Side-chain swaps in a nanobody against a bacterial DUF6922 domain-containing protein

The surface this nanobody covered on its target, a bacterial DUF6922 domain-containing protein, was a patch of helices and adjoining loops, with aromatic and aliphatic side chains lying among charged ones. Every structure and every effect on binding described here came from computation, not from experiment.

The target sequence was: MKKTMKLPRSLKPIFWSNNLNHLNIYKNKNYIIHQILIYGTMVDIRWLFKTYSKKEIIGVFVNKPSKNYPAEVYHFIKNYLLNLKNLELEADKYVTSVSGPVRQRASRSF

The starting nanobody was: QLQLVESGGGLVQPGGSLRLSCEASGFTSGSRFEGWYRQAPGKQRELVAYIYRGMVIVYADSVKGRFTISRDNAKNTVYLQMNSLRPEDTAIYYCAKLGRYPGGGFERYWGKGTPVTVSS

Computed backbone of the complex, before any changes:
């Protein structure tokens, strides 16, 4: 099966701050993988797995973390999509907000 | 303005059942994530169950097989059916949605929480 070398136009909303025609699947691999994992639809994720091997995607996710994931997205990608439930990763290197849904912080005063 | 209102919590004996509801108002049903967290006293808030991109259902291991998440699109309501309840399930249960900002970011919405107590 041939891998596409050109990014499909359906990815344009994910990369709207970058010209889609200037992205290269080899040069921009780390960026493309993270952007699709974070923002992509399930259709976009299927394209990702057709374009890169599972080993490549896992390698980028694990070894080249990006601090742009909402906690829920990180949980889904790591534990369900990539099946890395048993691998300990530092969530702080991925999650853009405080882990967990806590809004109550008491100010400490003396 | 999006509001999330939980209901259905209460006191129940071990082995009992409760059905939590989370009614969303004022916004779209097309959220990236719709789900339930819980927080026991003195513990960190933990993810319980969620529907990802309207398609994929995921459960925490501690509730798998006992809890069922479902959605009624017409009512814009997410449900958590909790069966075979244990004292360890005692917590405040929070509904959450994760949506996209206009302009590309994410915005998380929380309900106020509904308490669940499982005790003899």
């Amino acid at each position: 099966m041939k891998k596409t070398m050109k990014l499909p136009r359906s990815l344009k909303p994910i990369f709207w701050s970058n010209n889609l025609n200037h992205l290269n699947i080899y040069k921009n691999k780390n960026y493309i993988i993270h952007q699709i994992l974070i923002y992509g639809t399930m259709v976009d994720i299927r394209w990702l797995f057709k374009t890169y091997s599972k080993k490549e995607i896992i390698g980028v996710f694990v070894n080249k973390p990006s601090k742009n994931y909402p906690a829920e997205v990180y949980h889904f990608i790591k534990n369900y999509l990539l099946n890395l439930k048993n691998l300990e990763l530092e969530a702080d290197k991925y999650v853009t907000s405080v882990s967990g849904p806590v809004r109550q912080r008491a100010s400490r005063s003396f | 303005q999006l509001q999330l209102v939980e209901s259905g919590g209460g006191l129940v004996q071990p082995g009992g059942s409760l059905r939590l509801s989370c009614e969303a108002s004022g916004f779209t049903s097309g959220s990236r994530f719709e789900g339930w967290y819980r927080q026991a006293p003195g513990k960190q808030r933990e993810l319980v169950a969620y529907i990802y991109r309207g398609m994929v259902i995921v459960y925490a291991d501690s509730v798998k097989g006992r809890f069922t998440i479902s959605r009624d699109n017409a009512k814009n309501t997410v449900y958590l059916q909790m069966n075979s309840l244990r004292p360890e399930d005692t917590a405040i249960y929070y509904c959450a949605k994760l949506g996209r900002y206009p302009g590309g970011g994410f915005e998380r919405y929380w309900g106020k929480g509904t308490p669940v107590t499982v005790s003899s």

Residues were numbered sequentially along each chain, without an antibody numbering scheme. Each candidate was built on the working design, meaning the best one so far, and compared with it.

The first candidate was Arg108Thr, and the predicted outcome was a loss of affinity. In the binder's third binding loop, CDR3, Arg108 had rested against the target's Glu72 and formed a salt bridge with it. Threonine gave no reliable model of the complex; a short, neutral side chain presumably could not replace that charge pair.

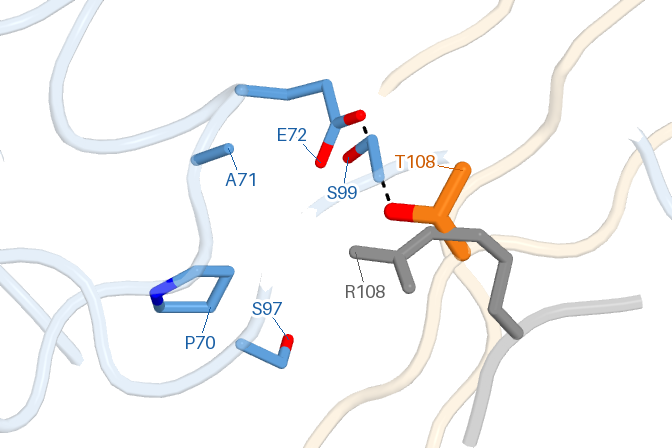
Arg108Thr near target Pro70, Glu72 and Ser99, with the old side chain gray, the new one orange and target residues blue. In every panel, a dashed line is a polar contact in that particular model; the description keeps to bonds found in a majority of the models.

In our computational screen, Leu98Trp was predicted to weaken binding. This CDR3 leucine had lain against target Pro70. With tryptophan the binder could not be placed with confidence, perhaps because the double ring needed more room than the site offered.

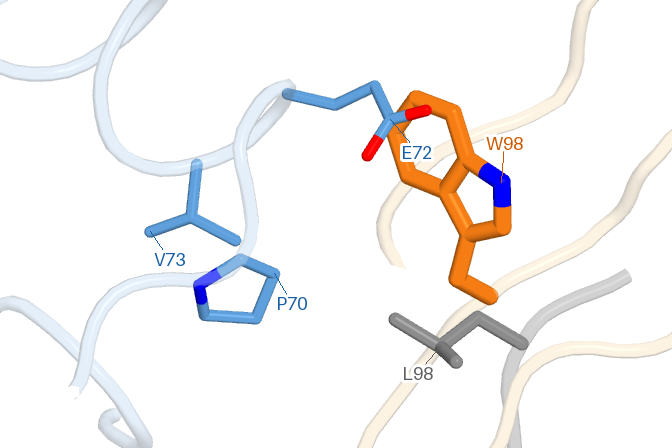
Leu98Trp beside target Pro70, Glu72 and Val73.

Compared with the working design, the binder carrying Met55Glu showed a gain in predicted affinity. The CDR2 methionine had only grazed target Met42, whereas glutamate packed against it and formed a salt bridge with target Arg46. The binder also shifted, bringing its Phe106 and Arg108 against target Val98. The new charge pair probably helped, and Glu55 was carried forward.

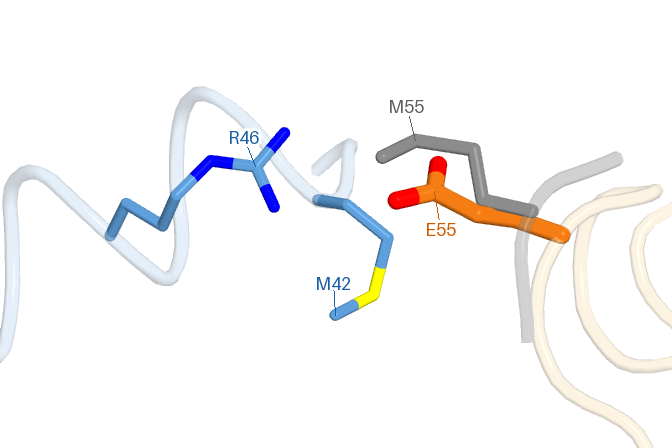
Met55Glu with target Met42 and Arg46.

Next came Glu55Met with Arg108His, and the prediction was a large loss of affinity. These swaps took away the binder's salt-bridge partners for target Arg46 and Glu72. Arg108 had also touched target Val98 and shared a backbone hydrogen bond with target Ser99. No dependable structure emerged, though losing both charge pairs was a plausible cause.

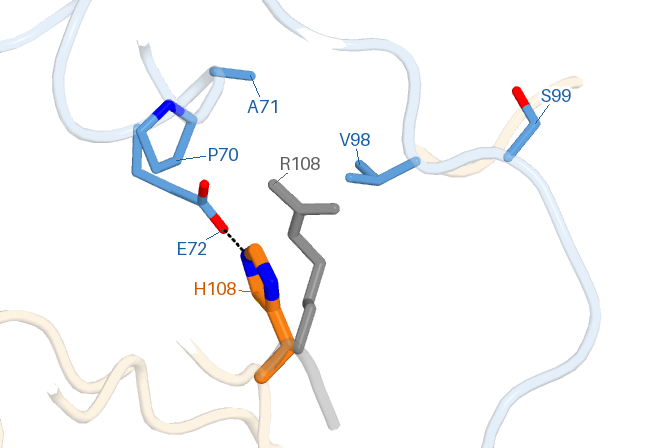
Arg108His near target Glu72, Val98 and Ser99.

In the screen, Tyr52His with Val56Thr was predicted to weaken binding greatly. In CDR2, Tyr52 had covered target Val73 and Phe76, while Val56 met target Phe76 and Tyr80. The new complex was too uncertain to interpret, but both swaps put more polar side chains against a hydrophobic patch, which may have suited it poorly.

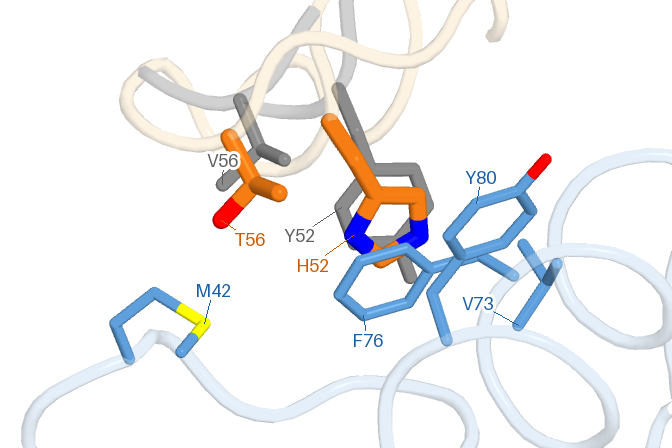
Tyr52His and Val56Thr facing target Met42, Val73, Phe76 and Tyr80.

Against the working design, the Arg108Tyr candidate showed a large drop in computed affinity. Tyrosine offered a broad ring for packing, but no positive charge to pair with target Glu72 as arginine had. The modelling settled on no trustworthy arrangement.

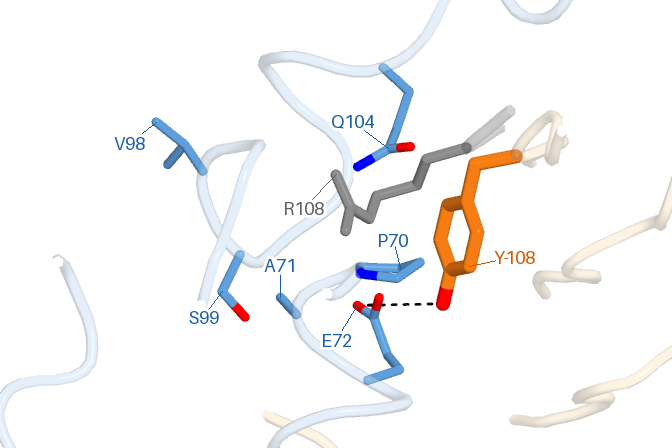
Arg108Tyr beside target Glu72, Val98, Ser99 and Gln104.

For Tyr50His with Val58Trp, the predicted outcome was much weaker binding. In CDR2, Tyr50 had hydrogen-bonded to target His75 and leaned on both His75 and Phe76, while Val58 touched target Tyr80. Histidine may have been too short, or tryptophan too bulky; with both changed and no reliable structure, the two could not be told apart.

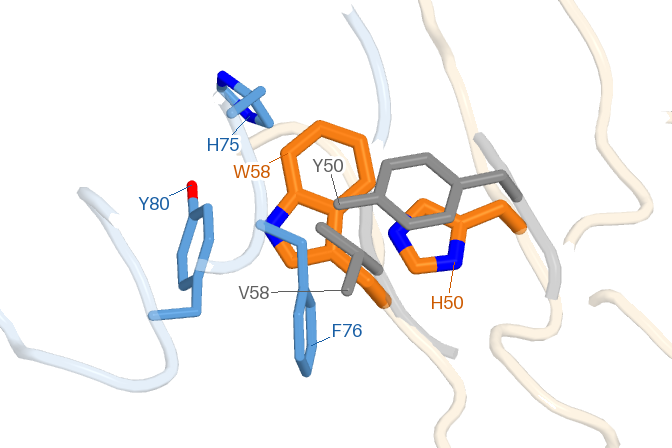
Tyr50His and Val58Trp with target His75, Phe76 and Tyr80.

Our calculations predicted that Arg108Leu would weaken binding sharply. Leucine could mimic the greasy stem of arginine but not the charged tip that met target Glu72. Again the binder's placement was uncertain, and the result suggested that hydrophobic bulk alone was not enough here.

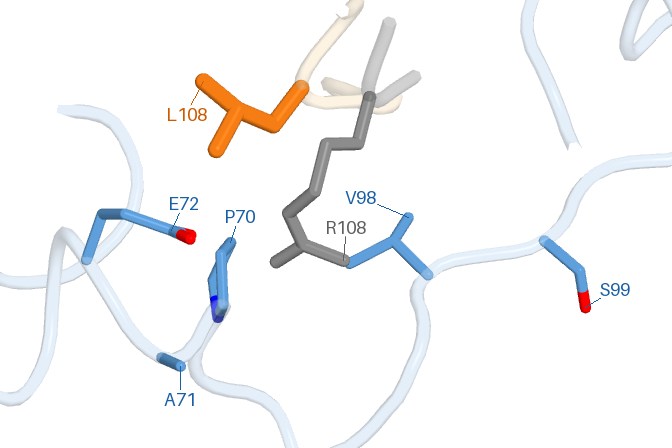
Arg108Leu near target Glu72, Val98 and Ser99.

Relative to the working design, the binder with Phe33Met lost predicted affinity. This CDR1 position lay against target Glu72 with either side chain. Elsewhere, binder Val56 gained contact with target Met42, but binder Arg32 lost its hydrogen bond to the backbone of target Ile38, and binder Phe106 left target Val98. The rigid ring may have helped hold the surrounding loops in position.

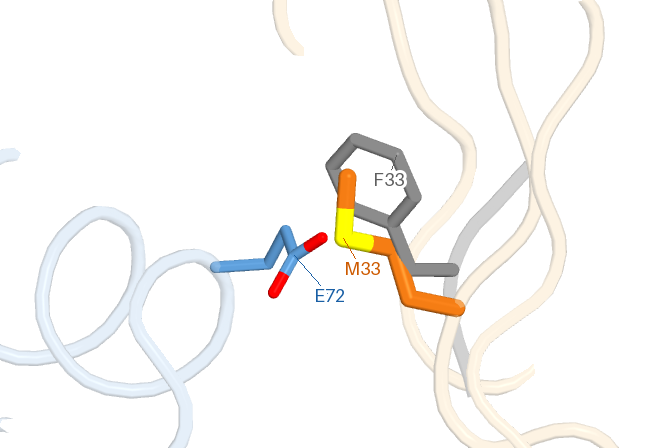
Phe33Met beside target Glu72.

Then came Ser31Val with Arg53Tyr, for a predicted gain of affinity. Position 31, in CDR1, made no lasting target contact before or after. In CDR2, Arg53 had hydrogen-bonded to the backbone of target Gly40 and touched Thr41; tyrosine instead lay across target Gly40, Thr41 and Met42, and binder Tyr52 also reached Met42. Broader packing was a plausible explanation, although neither swap was tested alone. Both entered the working design.

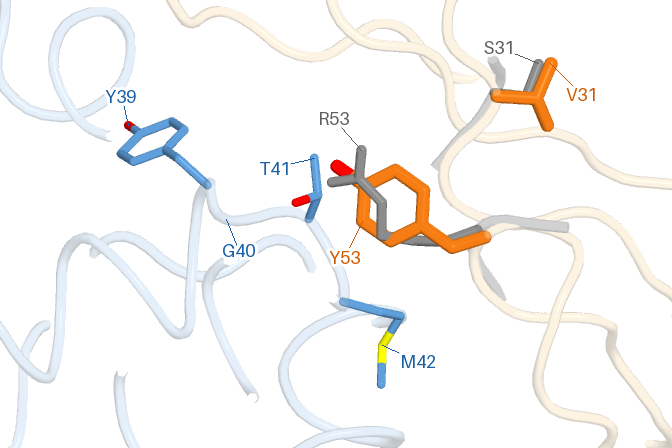
Arg53Tyr and Ser31Val, shown with target Tyr39, Gly40, Thr41 and Met42.

In the screen, Gly99Leu was predicted to strengthen binding. Neither residue at this CDR3 position made steady contact with the target, and binder Tyr52 lost its contact with target Met42, so the contacts did not explain the gain. Replacing a flexible glycine might have steadied the loop. Leu99 was kept.

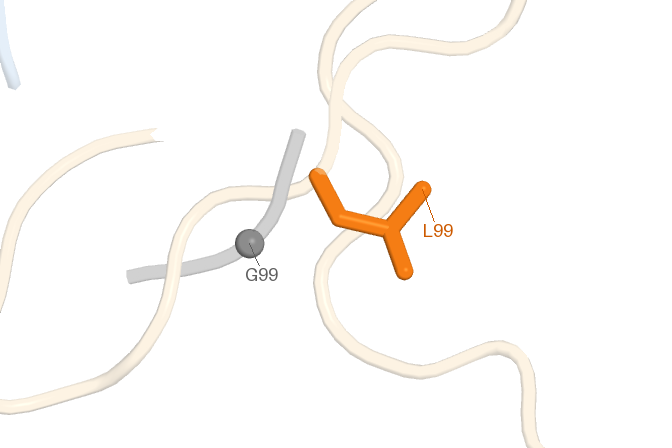
Gly99Leu, with no target residue near enough to be drawn.

Compared with the working design, the candidate carrying Arg32Phe and Tyr52Asp showed a large loss of predicted affinity. In CDR1, Arg32 had hydrogen-bonded to the backbone of target Ile38 and Tyr39 and rested on Tyr39; binder Tyr52 had covered target Val73 and Phe76. No convincing complex was obtained. A negative charge on that hydrophobic patch was likely costly, though the phenylalanine could also have contributed.

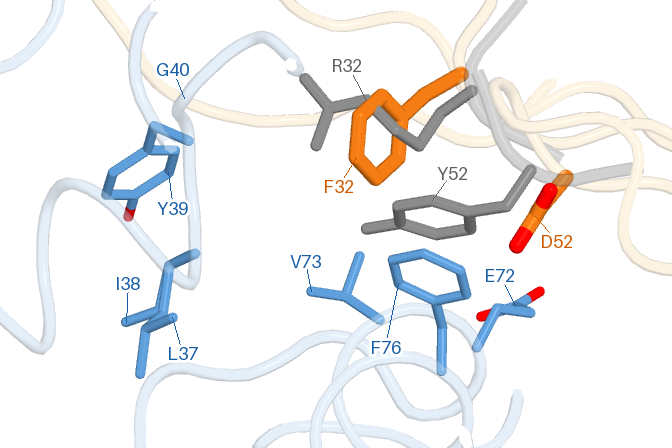
Arg32Phe and Tyr52Asp near target Ile38, Tyr39, Val73 and Phe76.

With Arg32Val and Glu107Ser, the predicted outcome was a gain of affinity. Val32 gave up arginine's hydrogen bonds and only brushed target Val73. In CDR3, Glu107 had touched target Arg105, whereas serine skimmed the target loop from Val98 to Pro101. The binder shifted, however, so that its Tyr52 and Val56 met target Met42 and its Val58 met target Phe76. The smaller side chains may together have let CDR2 settle more closely, and both were carried forward.

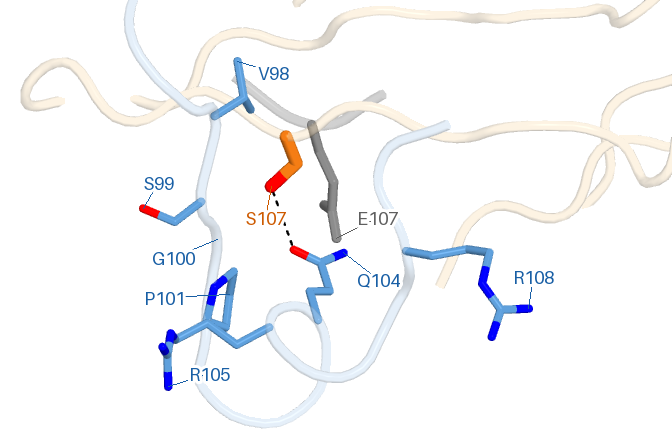
Glu107Ser beside target Val98, Ser99, Gly100, Pro101 and Arg105.

In our computational screen, Gly103Tyr was predicted to leave binding about the same. The CDR3 glycine had scarcely reached target Trp16, and tyrosine packed against it. The added aromatic contact brought no clear advantage, so glycine stayed.

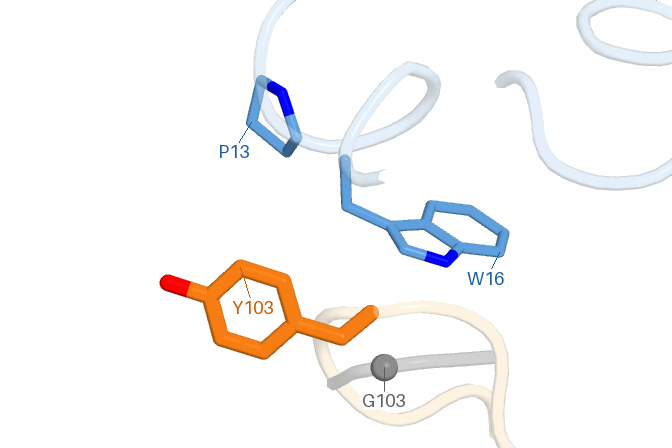
Gly103Tyr with target Pro13 and Trp16.

Set against the working design, Arg100Gln showed essentially no change in predicted affinity. Both CDR3 side chains rested on target Tyr39. Glutamine added a hydrogen bond to that residue's backbone, and binder Tyr53 gained one to the backbone of target Gly40. Those bonds may merely have replaced bonds to water. Arg100 was retained.

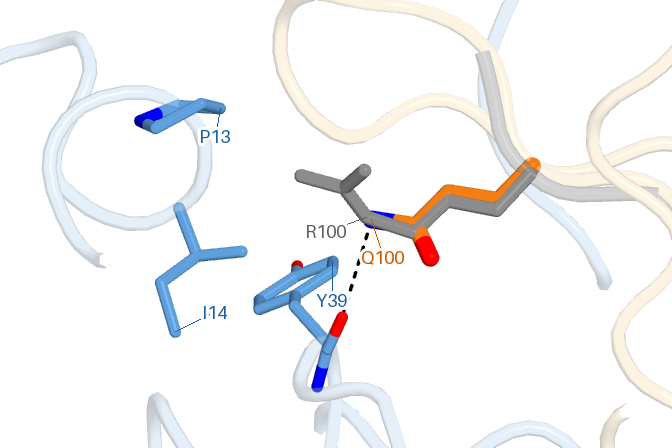
Arg100Gln near target Pro13, Ile14 and Tyr39.

For Tyr50Trp with Tyr52Phe, the prediction was a large loss of affinity. Trp50 touched target His75 and Tyr80, but lacked tyrosine's hydrogen bond to His75 and its contact with Phe76. Phe52 kept target Phe76 while losing Met42 and Val73. Binder Tyr37, in the framework, also lost its hydrogen bond and packing with target Glu72, and binder Val56 left target Tyr80. Keeping both positions aromatic was apparently not enough to preserve the fit.

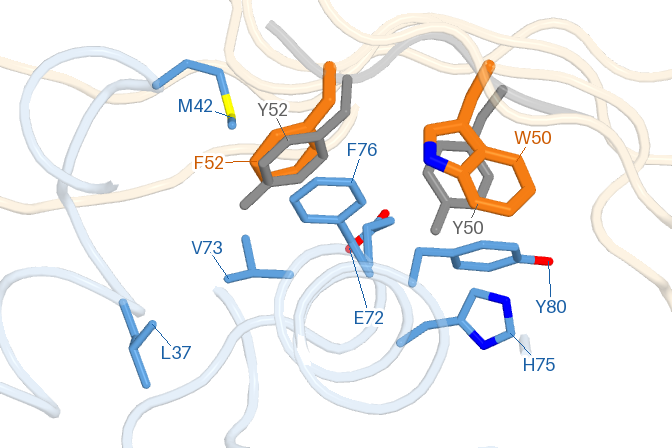
Tyr50Trp and Tyr52Phe facing target Met42, Glu72, Val73, His75, Phe76 and Tyr80.

In the screen, Tyr53Glu with Arg108Trp was predicted to weaken binding greatly. Tyr53 had by then been hydrogen-bonding to the backbone of target Tyr39 and lying on Gly40 and Thr41; glutamate touched only target Met42. Trp108 packed against target Glu72 and Pro101, without the salt bridge or the Val98 contact. The binder shifted, its Leu47 and Tyr50 losing their packing on target His75, and its Tyr52 leaving target Met42. The missing charge pair fitted the earlier results at position 108, but either swap could have contributed.

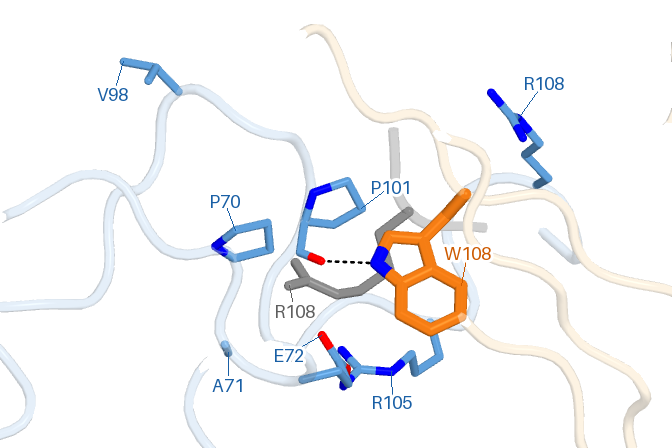
Binder Arg108Trp with target Glu72, Val98, Pro101 and Arg105.

The best design overall therefore carried Ser31Val, Arg32Val, Arg53Tyr, Met55Glu, Gly99Leu and Glu107Ser. Its predicted binding was far stronger than that of the starting nanobody, and its interface was modelled with confidence.

Its sequence was: QLQLVESGGGLVQPGGSLRLSCEASGFTSGVVFEGWYRQAPGKQRELVAYIYYGEVIVYADSVKGRFTISRDNAKNTVYLQMNSLRPEDTAIYYCAKLLRYPGGGFSRYWGKGTPVTVSS

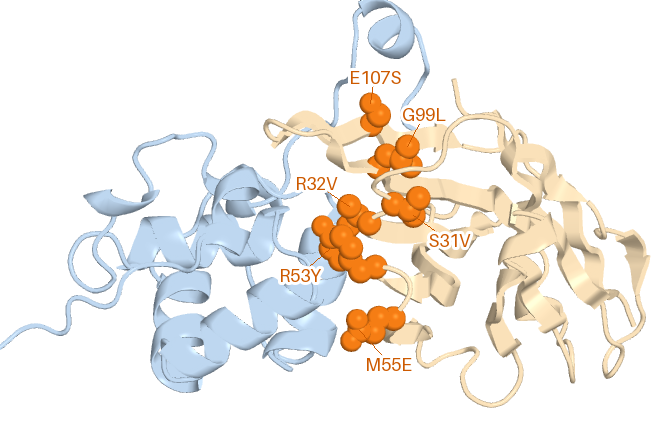
The whole final complex, with the target pale blue, the binder pale orange and the side chains that differ from the start as orange spheres.

So what did this target want from a binder? The predictions favored complementary charges: arginine at binder position 108 for target Glu72, and glutamate at 55 for target Arg46. They also favored a closely fitted CDR2, with Tyr50 hydrogen-bonded to target His75, and Tyr52, Val56 and Val58 covering the target's Met42, Val73, Phe76 and Tyr80. Phenylalanine was preferred at binder position 33, and leucine at 98 and 99. Tyrosine at 53, valine at 31 and smaller side chains at 32 and 107 were favored too, though only in paired swaps. The binder's Tyr37, Leu47, Asp61 and Phe106 also made contacts but were never varied.

The predictions argued against giving up arginine at 108, enlarging Leu98 to tryptophan, or making paired changes to the size or polarity of the CDR2 residues over the hydrophobic patch. Extra contacts from binder positions 100 and 103 were tolerated, but brought no clear gain in predicted affinity.